# Fitting a helical minibinder to a KTSC domain

The surface in question is a stretch of β-sheet and its neighboring loops on a KTSC domain-containing protein from Enterobacterales. It offers an acidic loop, small polar side chains and several aromatic rings, which an 88-residue minibinder covers mainly with its second and third helices. All structures and binding outcomes here are computed, not measured.

Target sequence: MEKYQNRGGNSGIVAFTTTEDSITVKFKDGWHYIYNSIRPGVTDVDHMIAMAKAGSGLHGYINRKIRNNHFHKFR

Starting binder: DEFIEFIKQVINVVIKKMSKRNSKDAKITVRRFKTLKRLVNLYAHHISVVIQIGKTAIELGKKVAKALNDKELEKKLKKLKKLLKKAQ

This is the structural model for those sequences.
């Protein structure tokens, strides 16, 4: 997984992995959340990939826009 | 191992059949099954992820089998459902 830079300093996101059309986000508690073109959809995944690579905004976007609309979670 | 390969087989069959069609729904279906194919390759070692991919492939694949009136695909989806029950 790639390290999340957490430029704002207060995100619970520690790491992420991307494919062309998906992102898996790892949180400090060890849970992984998969987001893809099926859930939440292409537009949201494109935004999330950009925020993950920028190291900023991803956790807030999930909380505000995505909420529980993940494809799958696992620990 | 055979379980994961059968999931991949079902995914590839749907992609092949729907790639021959030009409708918006067919293109969306191809994209979704390609997403599932990439995920199974990435998470082959995570049984809960593989099970979710299989469930999603069945759910979306049933719509494809119905739309195409494809009894062979229907049989493959029923077999996948049985394999998923054993894996759980």
């Amino acid at each position: 997984m790639e390290k999340y830079q957490n430029r704002g300093g207060n995100s619970g996101i520690v790491a992420f992995t991307t494919t062309e059309d998906s992102i898996t986000v790892k949180f400090k508690d060890g849970w992984h959340y998969i987001y893809n073109s099926i859930r939440p959809g292409v537009t949201d995944v494109d935004h999330m990939i950009a925020m993950a690579k920028a190291g900023s905004g991803l956790h807030g976007y999930i909380n505000r826009k995505i909420r529980n609309n993940h494809f799958h979670k696992f620990r | 191992d055979e379980f994961i390969e059968f999931i991949k087989q079902v995914i590839n069959v749907v992609i092949k059949k729907m790639s021959k069609r030009n409708s918006k729904d067919a293109k969306i279906t191809v994209r979704r099954f390609k997403t599932l194919k990439r995920l199974v390759n990435l998470y082959a070692h995570h049984i809960s992820v593989v099970i979710q991919i299989g469930k999603t492939a069945i759910e979306l694949g049933k719509k494809v089998a119905k739309a195409l009136n494809d009894k062979e695909l229907e049989k493959k989806l029923k077999k996948l459902k049985k394999l998923l029950k054993k894996a759980q």

In each round, a script makes substitutions in the incumbent, the best design so far.

## Helix 2 and the acidic loop

Binder Arg38 forms salt bridges with target Glu20 and Asp21, while binder Arg31, Ile53 and Leu60 only graze the target. How should R31Y/R38M/I53M/L60A rank against the incumbent? Far below it in predicted binding, with no reliable bound structure. Methionine cannot keep those salt bridges, but any of the substitutions could be responsible.

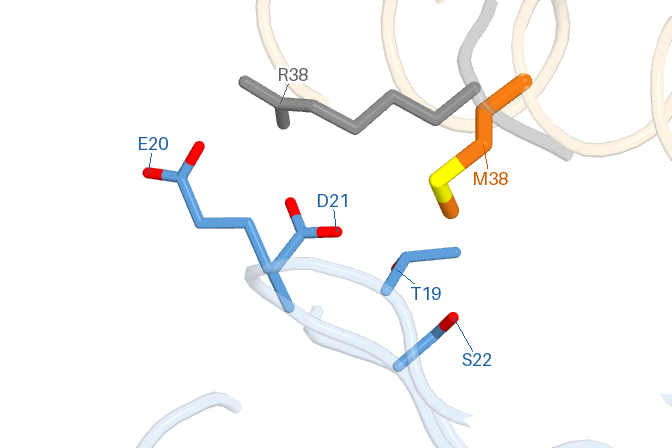
R38M, overlaid on the incumbent's pose near target Glu20 and Asp21, with the old side chain gray, the new one orange and target residues blue. Each close-up shows one of several predicted models, with close polar atoms joined by dashes; the discussion ignores those that don't recur across predictions.

Does R38E/L39A/L42Y/Q52L help or harm? Besides Arg38, it changes binder Leu39, against target Phe71; Leu42, brushing target Thr17 and Thr19; and Gln52, against target Phe71 and His72. It harms predicted binding greatly, and no convincing pose emerges. Alanine's smaller hydrophobic surface is one plausible cause.

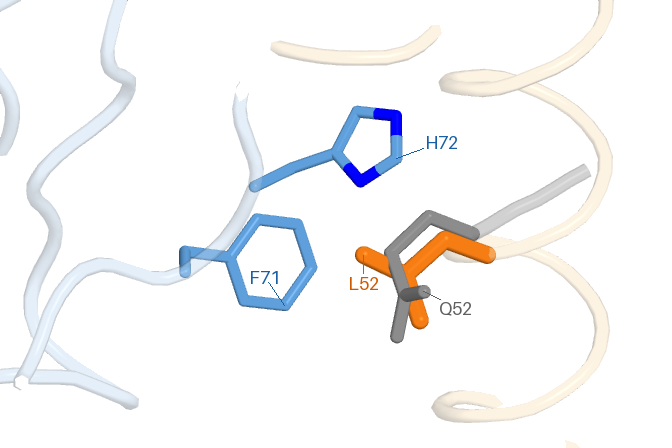
Q52L beside target Phe71 and His72.

R38D/Q52S/E59R/K82R revisits binder Arg38 and Gln52, along with Glu59 and Lys82, which make no lasting contact. Does it hurt or help? Neither: predicted binding is about level, and the incumbent stays. Binder Asp38 rests on target Thr19, though close to the like charge of Asp21, and binder Ser52 hydrogen-bonds to target His72. The salt bridges appear dispensable, unless other changes compensate.

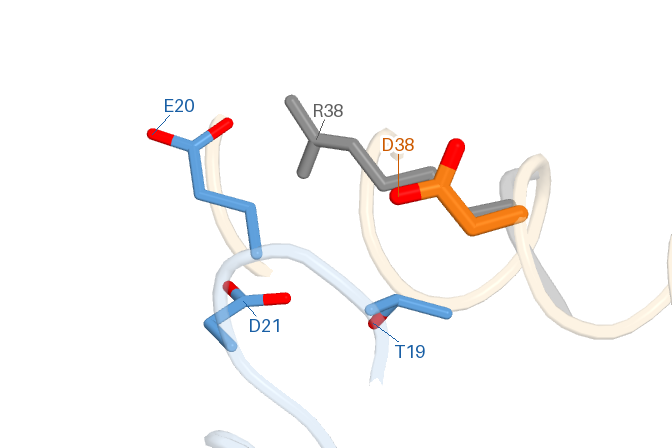
R38D among target Thr19, Glu20 and Asp21.

## The patch around target Phe74

Binder Tyr43 hydrogen-bonds to target Thr24 and lies against Ile34 and Phe74. Binder His46 also meets Phe74, while Lys8 has no steady partner. With Gln52 changed too, where does K8R/Y43F/H46F/Q52G rank? Far below the incumbent in the prediction, without a trustworthy pose. Phenylalanine lacks tyrosine's hydrogen-bonding hydroxyl, and glycine can weaken a helix; either might matter.

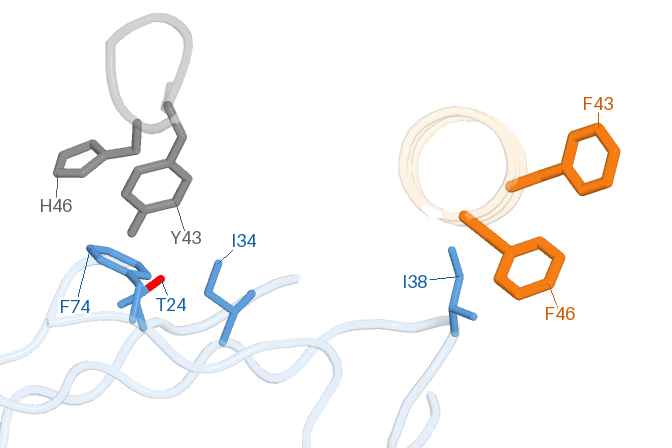
Y43F and H46F, overlaid on the incumbent's pose near target Thr24, Ile34 and Phe74.

Is R31Y/L39T/V49D/L60M a help or a harm? Binder Val49 nestles among target Ile34, His72 and Phe74, Leu39 meets target Phe71, and the other two sites are peripheral. The predicted harm is large, and the complex is left uncertain. Burying aspartate in a greasy patch is probably costly, though it is not tested alone.

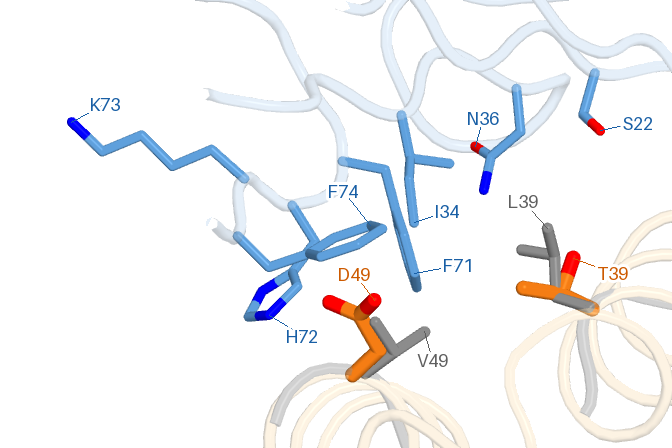
L39T and V49D, overlaid on the incumbent's pose near target Ile34, Phe71, His72 and Phe74.

## Along target Asn36, Ser37 and Ile38

Binder Arg32 leans on target Ile38, and binder Thr35 hydrogen-bonds to target Asp21 and Ser37 while touching Asn36. The binder's Ile58 and Val64 make no steady contact. Does R32N/T35V/I58V/V64A hurt or help? It helps predicted binding and becomes the incumbent. Binder Asn32 keeps the Ile38 contact, while Val35 gives up the hydrogen bonds and fits against target Asp21, Asn36 and Ile38. Nonpolar contact may suit this spot, but the substitutions share the credit.

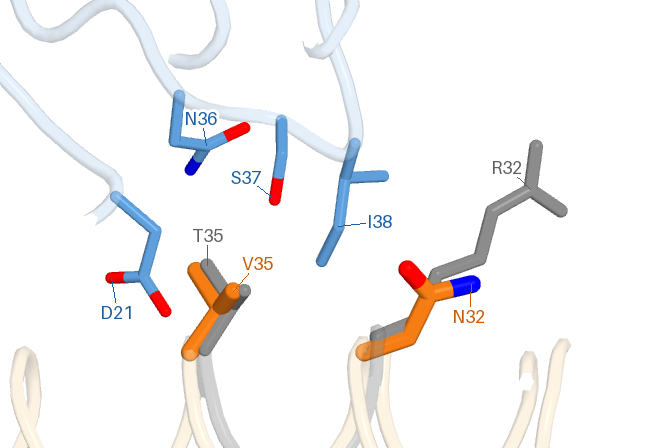
T35V and R32N beside target Asp21, Asn36, Ser37 and Ile38.

How does R31H/N32Y/R38F/S48R compare with the new incumbent? It replaces the binder's lightly engaged Arg31, newly installed Asn32 and salt-bridging Arg38, plus Ser48, which hydrogen-bonds to target His72. Its predicted binding is far worse, with no dependable pose. Bulk at positions 32 and 48 may crowd the interface.

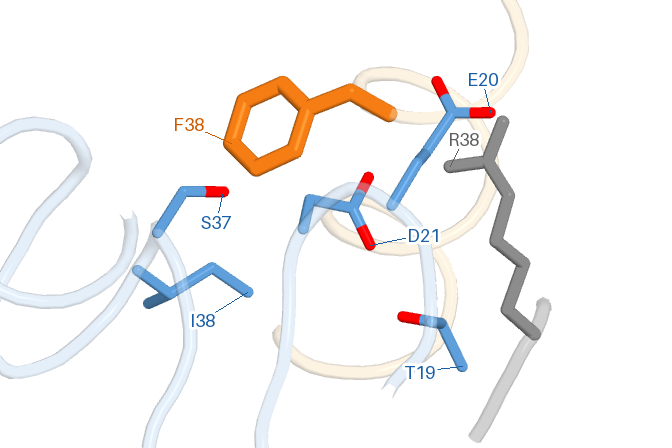
R38F, overlaid on the incumbent's pose near target Thr19, Glu20 and Asp21.

V35K/V49I/I53Y/T56W changes both of those interface valines, along with binder Ile53, which skims target Phe71, and Thr56, which rests against it. Does that help or harm? It does severe predicted harm, leaving no credible complex. Every replacement is larger, so overfilling is a reasonable guess.

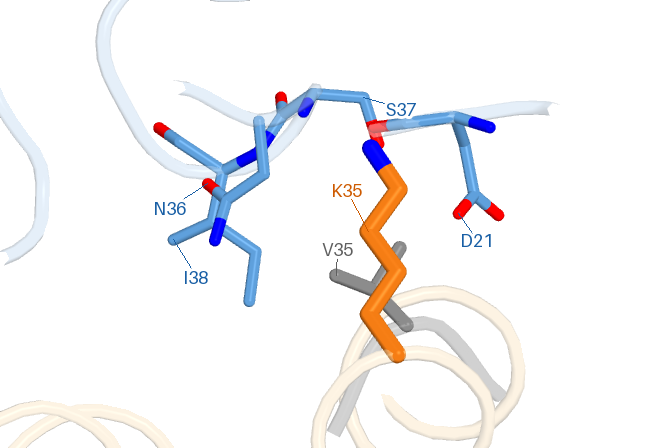
V35K, overlaid on the incumbent's pose near target Asp21, Asn36, Ser37 and Ile38.

Does V35K/R38S/L42K/I53T hurt or help? It alters binder Val35's fit against the target loops, Arg38's salt bridges and the faint contacts of Leu42 and Ile53. It hurts badly in the prediction, again without a settled pose. Both Lys35 variants fare poorly, hinting that a long, charged side chain fits badly here, though neither isolates it.

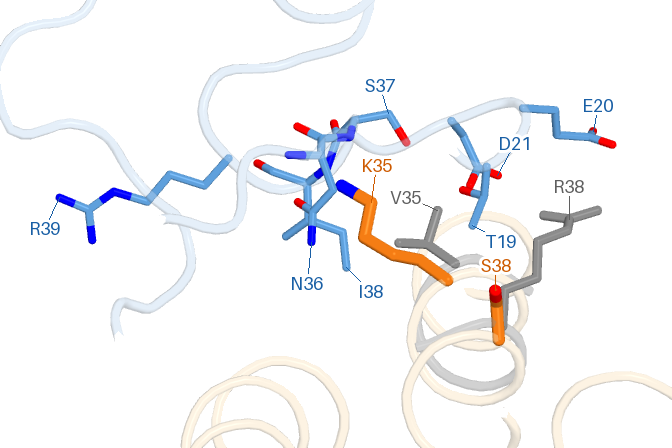
V35K and R38S, overlaid on the incumbent's pose near target Glu20, Asp21, Asn36 and Ile38.

Binder Leu39 now lies against target Ile34 and Phe71, one helical turn from Val35. Where does V35P/L39E rank? Below the incumbent in predicted binding. Binder Pro35 retains only target Asp21, and Glu39 trades its hydrophobic partners for a hydrogen bond to target Asn36. New hydrogen bonds from binder Arg31 and Asn32 to target Ser37 apparently cannot offset the lost packing or proline's strain on the helix.

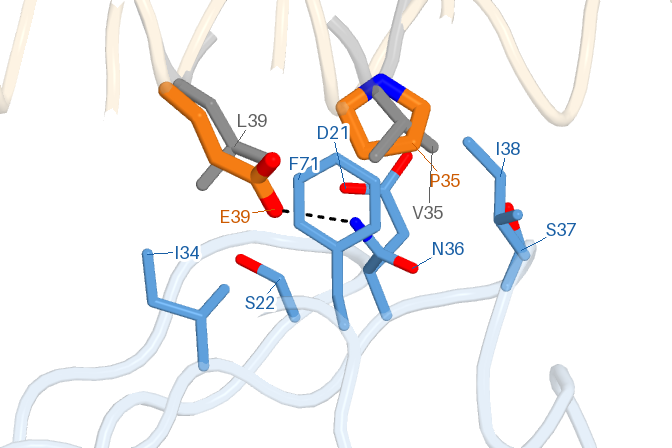
L39E and V35P near target Asp21, Ile34, Asn36 and Phe71.

Does L36I/L39K/V49A/L60Y help or harm? Binder Leu36 touches target Ile38 and Phe71, Leu39 and Val49 cover the hydrophobic patch, and Leu60 has no steady contact. Predicted binding suffers greatly, and the pose is unreliable. Adding a charge while shrinking Val49 probably leaves the patch poorly covered.

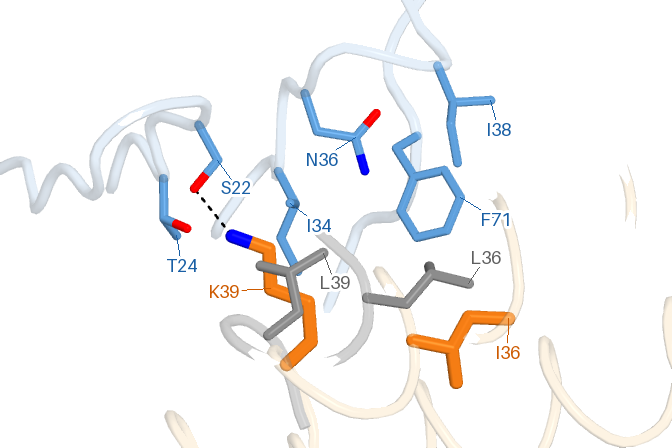
L39K and L36I near target Ile34, Ile38 and Phe71.

## From target His72 across to Asp21

Binder Ser48 hydrogen-bonds to target His72, and binder Gln52 lies across target Phe71 and His72. Does S48Y/Q52Y hurt or help? It hurts predicted binding. Binder Tyr52 keeps both partners and hydrogen-bonds to the Phe71 backbone, but Tyr48 hardly reaches His72, and binder Val49 loses target Ile34 and His72. The rings may prop helix 3 away from the sheet.

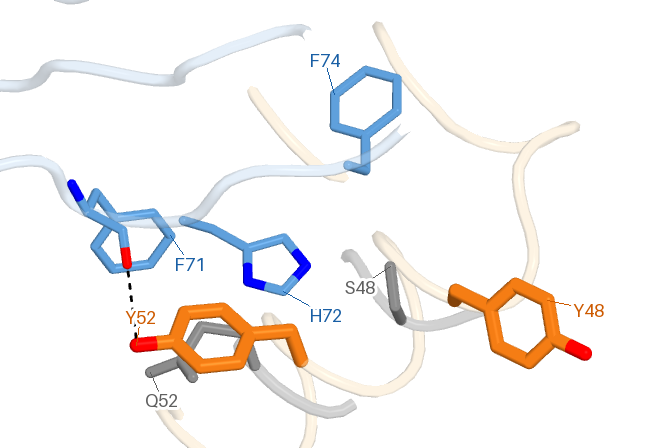
Q52Y and S48Y beside target Phe71, His72 and Phe74.

How should L36V/R38Y rank, given binder Leu36's contacts with target Ile38 and Phe71 and binder Arg38's salt bridges? Far below the incumbent in the prediction, with no clear bound arrangement. Valine may be too short to reach, or tyrosine may suit the acidic loop poorly.

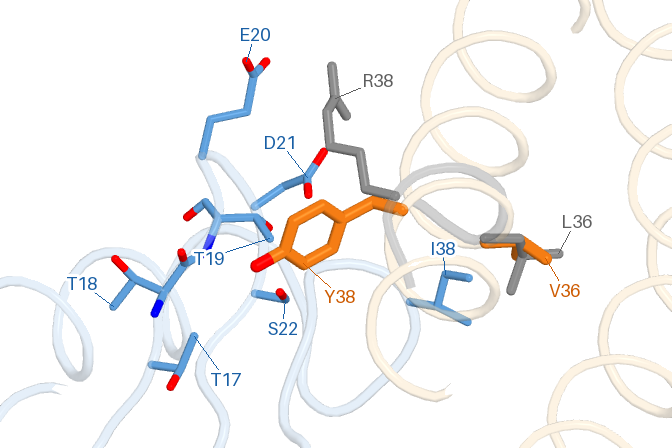
R38Y and L36V, overlaid on the incumbent's pose near target Glu20, Asp21 and Ile38.

D1S/R38D changes binder Asp1, which has no steady contact, and Arg38, still paired with target Glu20 and Asp21. Does it help or harm? It helps predicted binding, and this variant takes over as incumbent. Binder Asp38 settles on target Thr19, while binder Arg31 picks up a salt bridge to target Asp21. Binder Asn32 gains a hydrogen bond to target Ser37, though Val35 loses target Ile38.

Ser1 makes no steady contact either, so the rearrangement plausibly stems from Asp38, although the two are not separated. R38D's earlier, level result came with different companions.

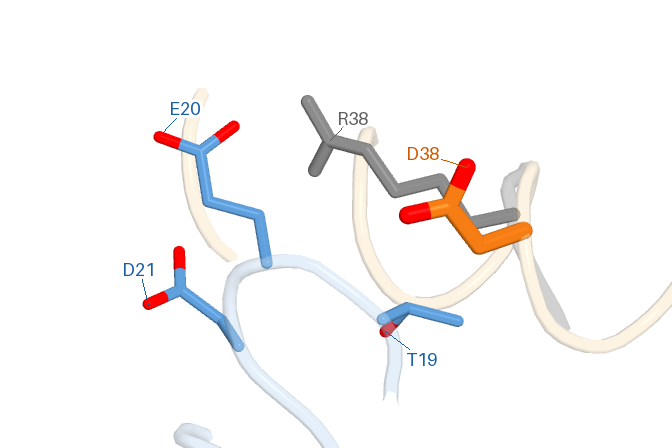
R38D beside target Thr19, Glu20 and Asp21.

Does R31N/N32H/L39R/L42R hurt or help? It replaces binder Arg31 and Asn32, with their new polar bonds, Leu39 on the hydrophobic patch and the marginal Leu42. It hurts predicted binding sharply, yielding no firm pose. Losing the salt bridge and putting charge at position 39 are both likely costs.

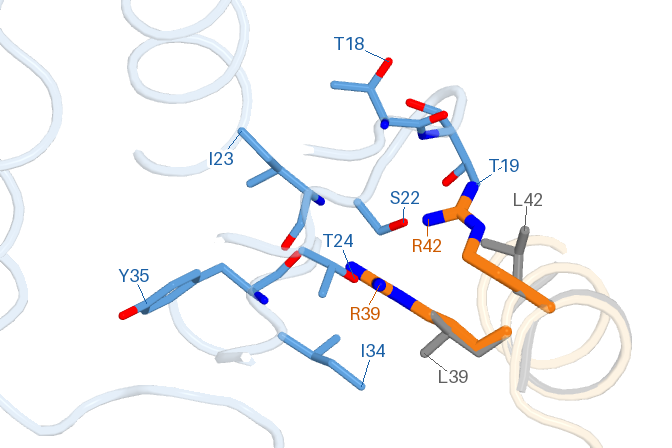
L39R and L42R, overlaid on the incumbent's pose near target Thr19, Ser22, Thr24 and Ile34.

Binder Arg31 touches target Val42 as well as Asp21, Leu42 skims target Thr17 and Thr19, His46 meets target Phe74, and Ser48 bonds to target His72. Where does R31Q/L42F/H46K/S48R rank? Far below the incumbent in predicted binding, with its placement unresolved. Glutamine cannot form the salt bridge, and arginine may be too big for Ser48's place.

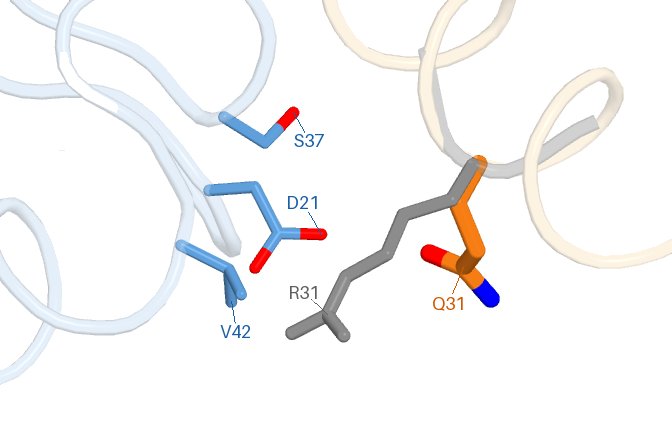
R31Q, overlaid on the incumbent's pose near target Asp21, Ser37 and Val42.

Does N32H/V35T/D38N/L39D help or harm? These binder positions currently meet target Ser37 and Ile38, Asp21 and Asn36, Thr19, and Ile34 and Phe71, respectively. The predicted harm is large. Binder His32 keeps its partners, Thr35 hydrogen-bonds to target Asp21 and Ser37, and Asp39 to target Asn36. However, position 39's hydrophobic contacts, position 38's Thr19 contact and Arg31's salt bridge all disappear, which probably outweighs the new bonds.

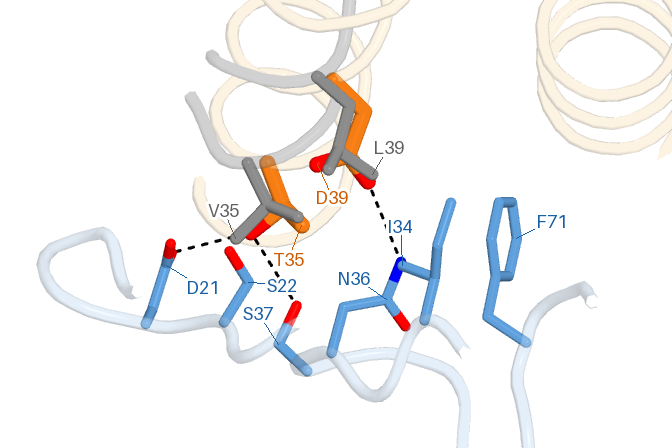
V35T and L39D near target Asp21, Ile34, Asn36, Ser37 and Phe71.

V35T/Q52G changes binder Val35, against target Asp21 and Asn36, and binder Gln52, against target Phe71 and His72. Does it hurt or help? It hurts predicted binding, so the incumbent stands. Binder Thr35 hydrogen-bonds to target Ser37 but loses Asp21, and Gly52 scarcely touches its former partners. Either loss of packing could explain the drop.

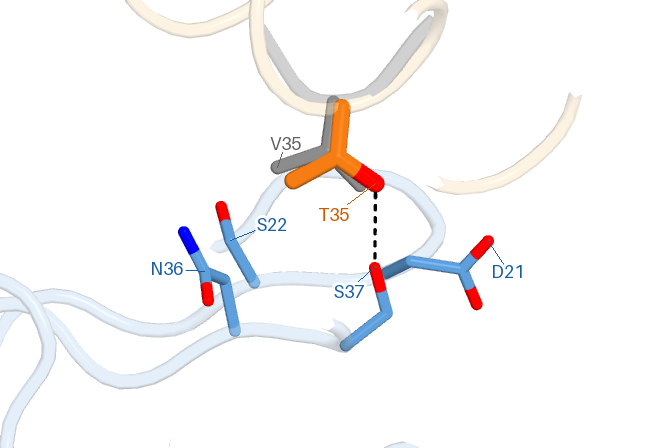
V35T beside target Asp21, Ser22, Asn36 and Ser37.

## The whole interface

The best design carries D1S/R32N/T35V/R38D/I58V/V64A. It is predicted to bind far better than the starting design, with a confidently modelled interface.

Final binder: SEFIEFIKQVINVVIKKMSKRNSKDAKITVRNFKVLKDLVNLYAHHISVVIQIGKTAVELGKKAAKALNDKELEKKLKKLKKLLKKAQ

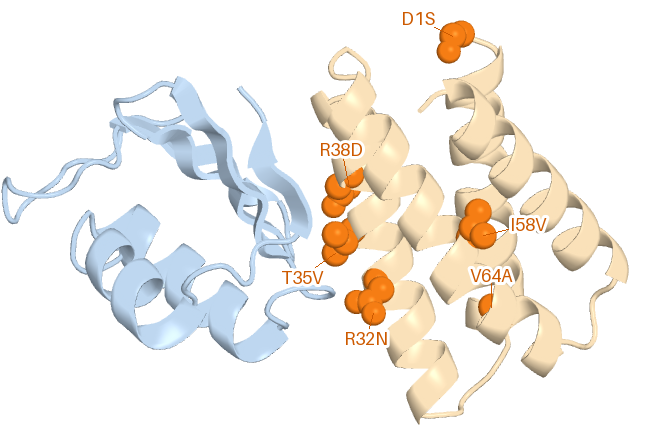
The final complex, with the target pale blue, the binder pale orange and the side chains that differ from the start as orange spheres.

The predictions favor keeping target Ile34, Ile38, Phe71 and Phe74 covered by binder Leu36, Leu39, Tyr43, His46, Val49 and Thr56. Position 39 appears to want a leucine-like side chain, since every charged or smaller replacement comes in a variant with poorer predicted binding. Hydrogen bonds frame this patch, from binder Tyr43 to target Thr24 and from the small binder Ser48 to target His72. Binder Gln52 covers target Phe71 and His72, though serine there seems tolerable.

At the target's loops, the favored binder has Arg31 paired with Asp21, Asn32 bonded to Ser37, a compact nonpolar Val35, and a short Asp38 against Thr19. Because substitutions always come in groups, these preferences are inferences. The predictions argue against charge on the hydrophobic patch, bulk at binder position 48, proline or glycine in the contacting helices, and giving up the hydrophobic patch to gain a hydrogen bond.